Side-chain replacements in a minibinder against shikimate kinase

The target is shikimate kinase from Bacillaceae.

Target sequence: MKPIFITGFMGTGKTTVGKVLAEKLGCPVLDTDQMIEHAAGKQIKDIFKEDGEEVFRSLETQMIERAPSENAVITTGGGLPVRKVNREKMKESGIVIFLQTDLDVIFERVQQDENRPLASKASKEELSSLYESRVNAYEDCTIKIKTEGKTIEQLADELIERIKELETRHTS

Starting binder sequence: NKKKKIMIRALLRFLDYLEKQDNKDLRKLAKKFRKFLKKHGKKLSVKELKKAAKKFFKKVAKHEDDFDEDARDFMGFFFDGPPQ

Folding the sequences together gives this model.
Amino acid sequence: MKPIFITGFMGTGKTTVGKVLAEKLGCPVLDTDQMIEHAAGKQIKDIFKEDGEEVFRSLETQMIERAPSENAVITTGGGLPVRKVNREKMKESGIVIFLQTDLDVIFERVQQDENRPLASKASKEELSSLYESRVNAYEDCTIKIKTEGKTIEQLADELIERIKELETRHTS
Amino acid sequence: NKKKKIMIRALLRFLDYLEKQDNKDLRKLAKKFRKFLKKHGKKLSVKELKKAAKKFFKKVAKHEDDFDEDARDFMGFFFDGPPQ
């Protein structure tokens, strides 16, 4: 099974969907931001402070290259798919899942998120504008799935079915 | 122009956040950049605004211990790549 990358805007539930999907597939779940910190030996804040943005963006690309070649679910930071080289590398090596959540739902979740003191104070218009700036990058994926009206279990089951369908179409 | 307006509002919200921090140097940097935006914001192109914001964020990063996912996502207009 190819590695599975999960992308999406803030508040889409990438981490939760990733964990449940990995559990059902019997494989590990990894997070690109955590992979970056482990590889760099320091926190992302210190990477920005000491090395700068371009080093951080280079590390994002490196984590895609260093991702397991099979049997892993990798959750990505919301900005990682914006660079075309990252999208190309993810699609070349694995299956890229875009979790699409209605902006009204994202806005509600973000407003209640105590770990996002900047985003939780944004107007809906500001949040919508950021989403619009990123959405074409997220759309450049293997599988797009809408999350509304579905439990995490239902999302994971649907994703497994779609992944199996893709693997059946590509005989070895 | 509508995109530039929203980008400036997002920057002003980030400046509001910085001015609430206990770090005097960050508050000073935020006030200086706010004055810059008030004086020059309407004259700048989107590309020029992004460049100015990137320089500002480099200064903030040297003094701010928390440039986390929230800050990166919220300021995505300035970190996510070149203008089109």

All structures and binding effects described here are predicted by computation rather than measured in a laboratory.

For the first design, F77I+D80F, the prediction is impaired binding. In the starting binder, both positions lie in helix 4: F77 rests against target S129 and L130, while D80 touches target V82 and forms a salt bridge with target R134. The variant cannot be placed reliably on the target, so its contacts are unknown. Losing the ring at 77 or the charge at 80 could each be responsible. The starting binder remains the parent sequence, on which the next design is built.

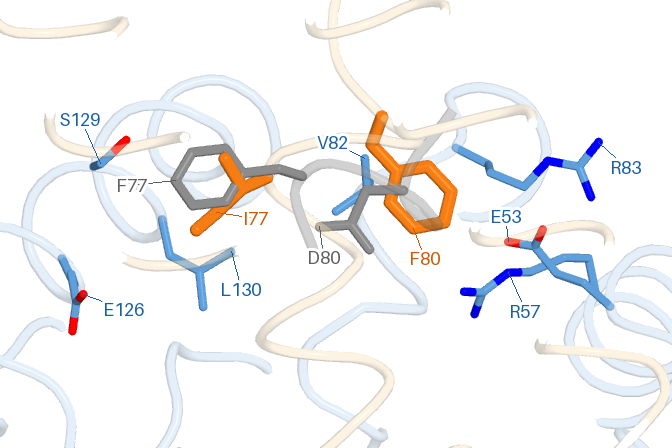
Binder replacements F77I+D80F, with old side chains in gray, new ones in orange, and target residues including V82, S129 and L130 in blue. Dashes in these pictures mark polar contacts in a single prediction; the text follows the consensus of the predictions, so the two can differ.

The F74I variant's predicted affinity for the target decreases. Binder F74, also in helix 4, lies against target L118 and A122, and the isoleucine variant has no dependable bound structure. Both side chains are hydrophobic, which suggests that this site needs the reach or flat shape of the ring as well. F74 is kept.

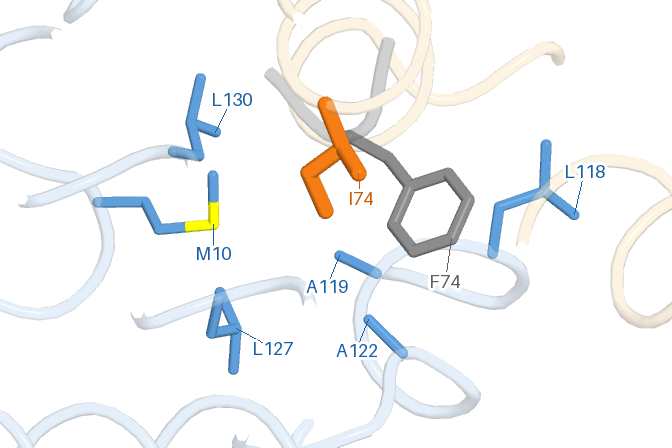
Binder replacement F74I, with target M10, L118, A119 and A122.

With K5R+E64G in place, the binder is expected to bind better. Neither K5 in helix 1 nor E64 in the loop after helix 3 has a lasting target contact. The new R5 forms a salt bridge with target E125, while G64 only grazes target K45 and K49. Elsewhere, binder R13 gains a hydrogen bond to the backbone of target L118, and binder D65 loses its salt bridge with target K49. Arginine may reach the acid more readily than lysine, and glycine may ease the turn of the loop, but their contributions cannot be separated. Both replacements enter the parent sequence.

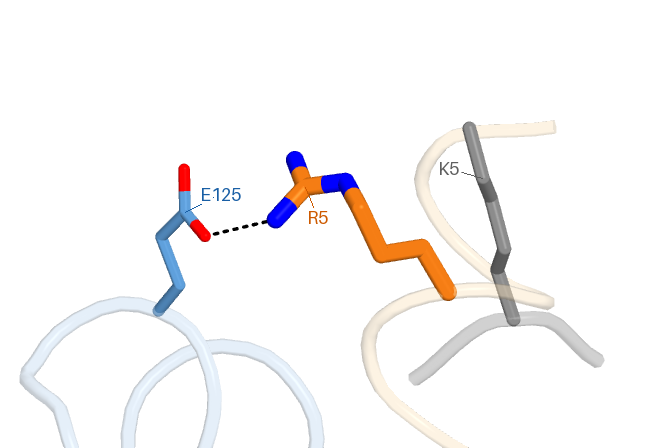
Binder replacement K5R, with target E125.

Swap in D73I+F74Y and the binder is predicted to be far weaker. In helix 4, D73 touches target M10 and forms salt bridges with target R116 and R134, while F74 meets target L118. No trustworthy pose emerges for the variant. Isoleucine cannot balance the arginines' charge, and tyrosine brings a hydroxyl to a nonpolar contact, so either could do harm. Neither is retained.

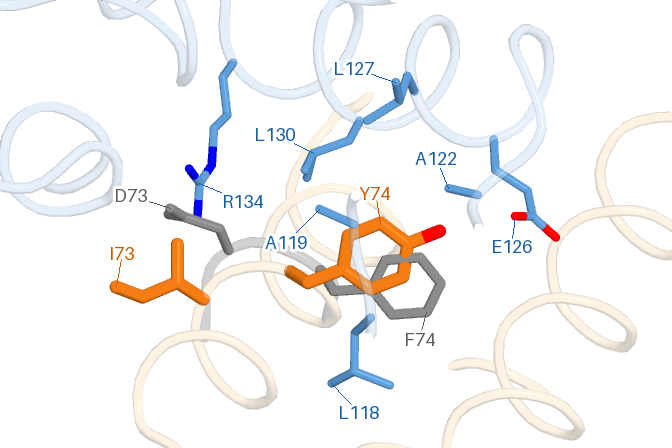
The D73I+F74Y variant laid onto the parent's pose, with target L118, A122, L130 and R134.

Modelling of E69Y indicates impaired binding. Binder E69, in helix 4, has mixed surroundings: it pairs with target R116 but sits near the like charge of target D33. Tyrosine removes both interactions and lies against target D33 and I44. Binder D73 also loses its contacts with target M10 and R134, and binder D80 leaves target V82. These losses may outweigh any relief from repulsion, and the parent sequence is unchanged.

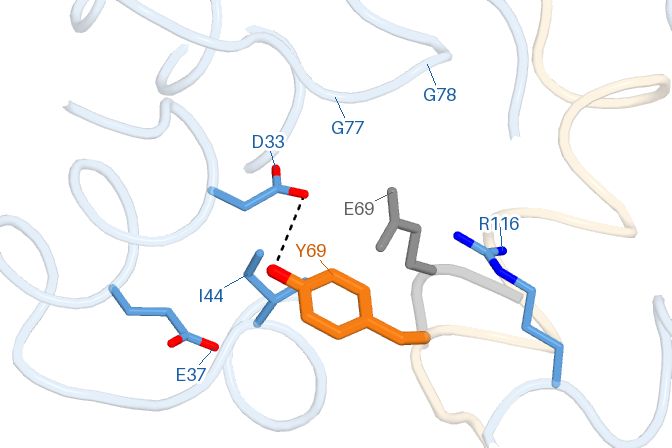
Binder replacement E69Y, with target D33, I44 and R116.

The E69D+D73T variant's computed affinity falls sharply, and its position on the target is uncertain. Aspartate keeps the charge at binder position 69 but has less reach toward target R116. Threonine at 73 removes the charge that engages target R116 and R134. Both designs lacking D73 fare very poorly, which points to that acid, although each carries another replacement. The pair is discarded.

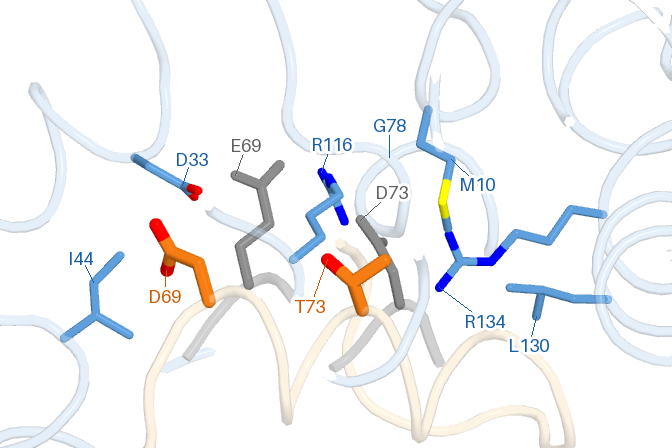
The E69D+D73T variant laid onto the parent's pose, with target M10, D33, R116 and R134.

With D70W+F79R in place, the binder is expected to bind much worse. In helix 4 of the parent, D70 fits against target R116 and L118 and hydrogen-bonds to the backbone of target L118 and A119, while F79 contacts target E53. The variant yields no reliable complex. A bulky tryptophan is unlikely to reproduce the backbone bonds of a small carboxylate, though the arginine may also contribute. The parent sequence stands.

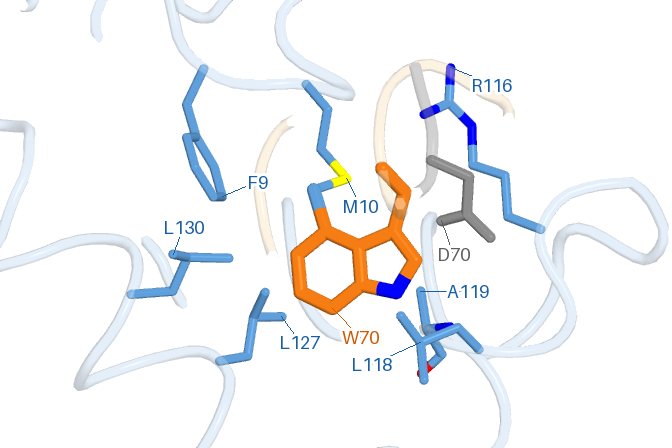
Binder replacement D70W, with target M10, R116, L118 and A119.

Swap in A10I and the modelled binder ends up far stronger. Binder A10, in helix 1, scarcely reaches target E126, whereas isoleucine packs against both E126 and L130 of the target. The larger hydrophobic side chain probably fills space that alanine leaves empty. Farther away, binder K54 and D65 gain salt bridges with target E53 and K45, respectively, and the backbone of binder F79 bonds to target R57. Although binder R13 loses its bond to target L118, these gains suggest better seating overall. A10I joins the parent sequence.

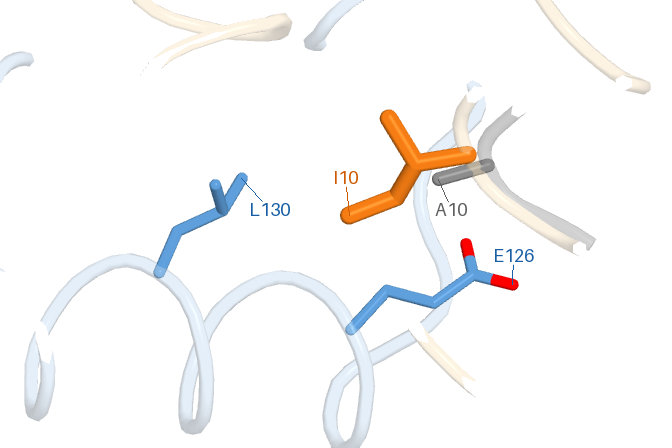
Binder replacement A10I, with target E126 and L130.

The prediction for D80Y is greatly impaired binding. Binder D80 contacts target V82 and pairs with target R134. Tyrosine instead lies against target F48 and E53, its backbone bonding to target R57. Meanwhile, binder K54, A61 and R72 lose contacts with target E53, F48 and F56, respectively. The new packing apparently cannot repay the lost salt bridge and the disturbance around it, so D80 stays.

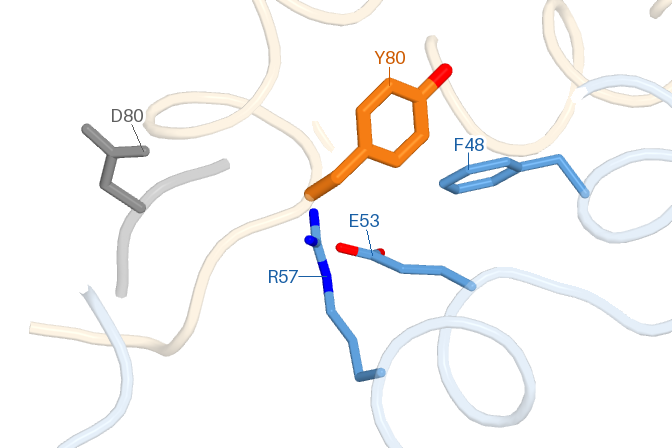
Binder replacement D80Y, with the parent laid onto the new pose beside target F48, E53 and R57.

The H63F+D80Y variant's predicted affinity drops steeply. Binder position 63, in helix 3, makes no persistent target contact as either residue. Y80 touches target E53 and again gives up target V82 and R134, while binder D73 loses target M10. Since D80Y alone is very damaging, it is the likelier cause here. Neither replacement is carried forward.

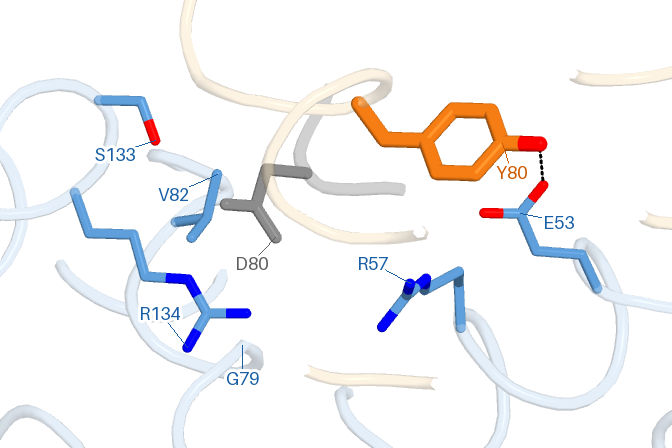
Binder replacement D80Y, with target E53, R57, V82 and R134.

With R9Q+F79K in place, the binder is expected to bind about as well as the parent sequence. In helix 1, R9 forms salt bridges with target E125 and E126, whereas Q9 merely rests against E126. At binder position 79, lysine trades packing against target F48 and E53, and a backbone bond to target R57, for a salt bridge with E53. Gains and losses may roughly cancel, and the parent sequence is retained.

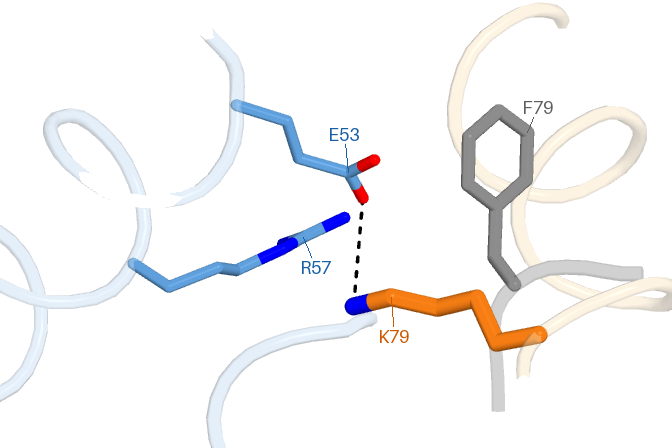
Binder replacement F79K, with the parent laid onto the new pose beside target E53 and R57.

Swap in R9Q alone and predicted binding remains much like that of the parent sequence. Glutamine only brushes target E125 and E126, and binder R13 gains contact with target A122. The lost salt bridges seem to contribute little, perhaps because water competes well for these charges. With no clear gain, R9 stays.

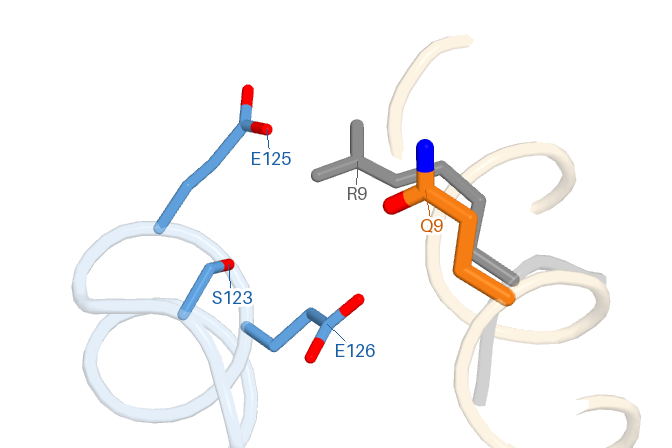
Binder replacement R9Q, with target S123, E125 and E126.

Modelling of F67I+F79K indicates impaired binding. In the parent, loop residue F67 and helix 4 residue F79 both lean on target F48. Afterward neither does: I67 just skims target K45, and K79 pairs with target E53. Binder I6 also loses target E126 and S129. Since F79K is tolerated alongside R9Q, the trouble may lie in withdrawing both rings from F48. The pair is not adopted.

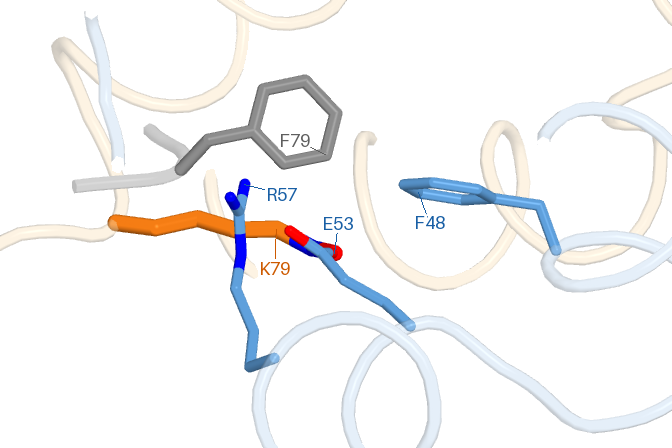
Binder replacement F79K, with target F48, E53 and R57.

The F67I variant's computed affinity is essentially maintained. With binder F79 present, I67 still packs against target F48, although binder R72 loses target I44. A smaller hydrophobic residue thus appears sufficient in this loop, and the preceding loss may reflect the combination, though F79K has not been examined alone. The parent sequence keeps F67.

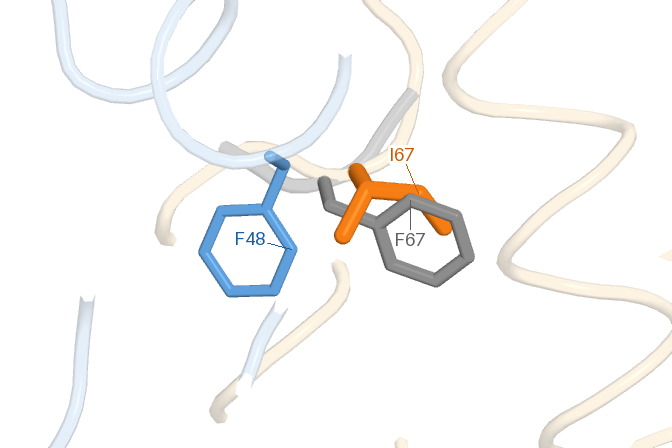
Binder replacement F67I, with target F48.

With Y17M+E69Y in place, the binder is expected to bind worse. Y17, in helix 1, covers target P117 and L118, while methionine reaches only L118. This time Y69 lies against target N115 and R116 and hydrogen-bonds to the N115 backbone, but again forfeits the salt bridge with R116. The result agrees with the earlier E69Y design, although reduced packing at binder position 17 may share the blame. Both replacements are dropped.

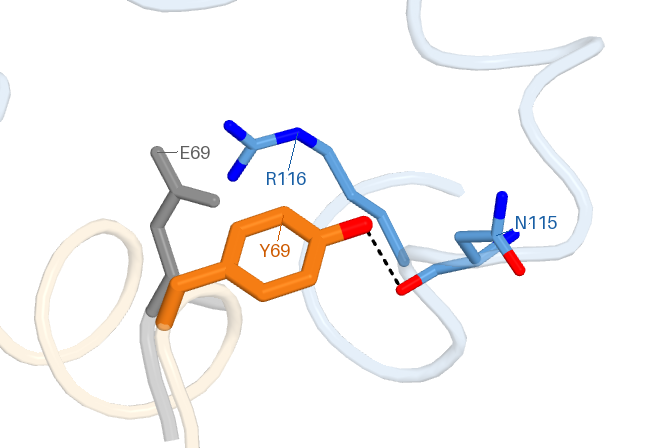
Binder replacement E69Y, with target N115 and R116.

The best design overall carries K5R+A10I+E64G and is predicted to bind far better than the starting binder.

Final sequence: NKKKRIMIRILLRFLDYLEKQDNKDLRKLAKKFRKFLKKHGKKLSVKELKKAAKKFFKKVAKHGDDFDEDARDFMGFFFDGPPQ

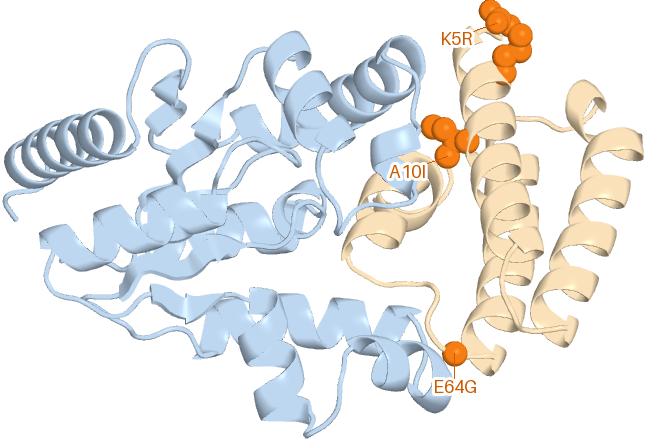
The whole final complex, with the target in pale blue, the binder in pale orange, and the K5R+A10I+E64G replacements as orange spheres.

The predictions favor a binder whose helix 4 combines acidic and aromatic side chains. Binder E69, D73 and D80 meet target R116 and R134, D70 bonds to the target backbone at L118 and A119, and R72 pairs with target D33. Binder F74 and F77 cover the target surface around L118 and L130. Single replacements support E69, F74 and D80 most directly; the case for D70, D73 and F77 rests on paired changes, and that for R72 on contacts alone.

In helix 1, the clearest predicted gain comes from hydrophobic isoleucine at position 10, reaching target E126 and L130. Binder R5 and G64 are favored as a pair, although the R5 salt bridge is absent from the final interface, and the charge at position 9 appears dispensable. The predictions argue against exchanging the helix 4 acids for bulky neutral residues, shrinking F74 to isoleucine, or taking both F67 and F79 away from target F48.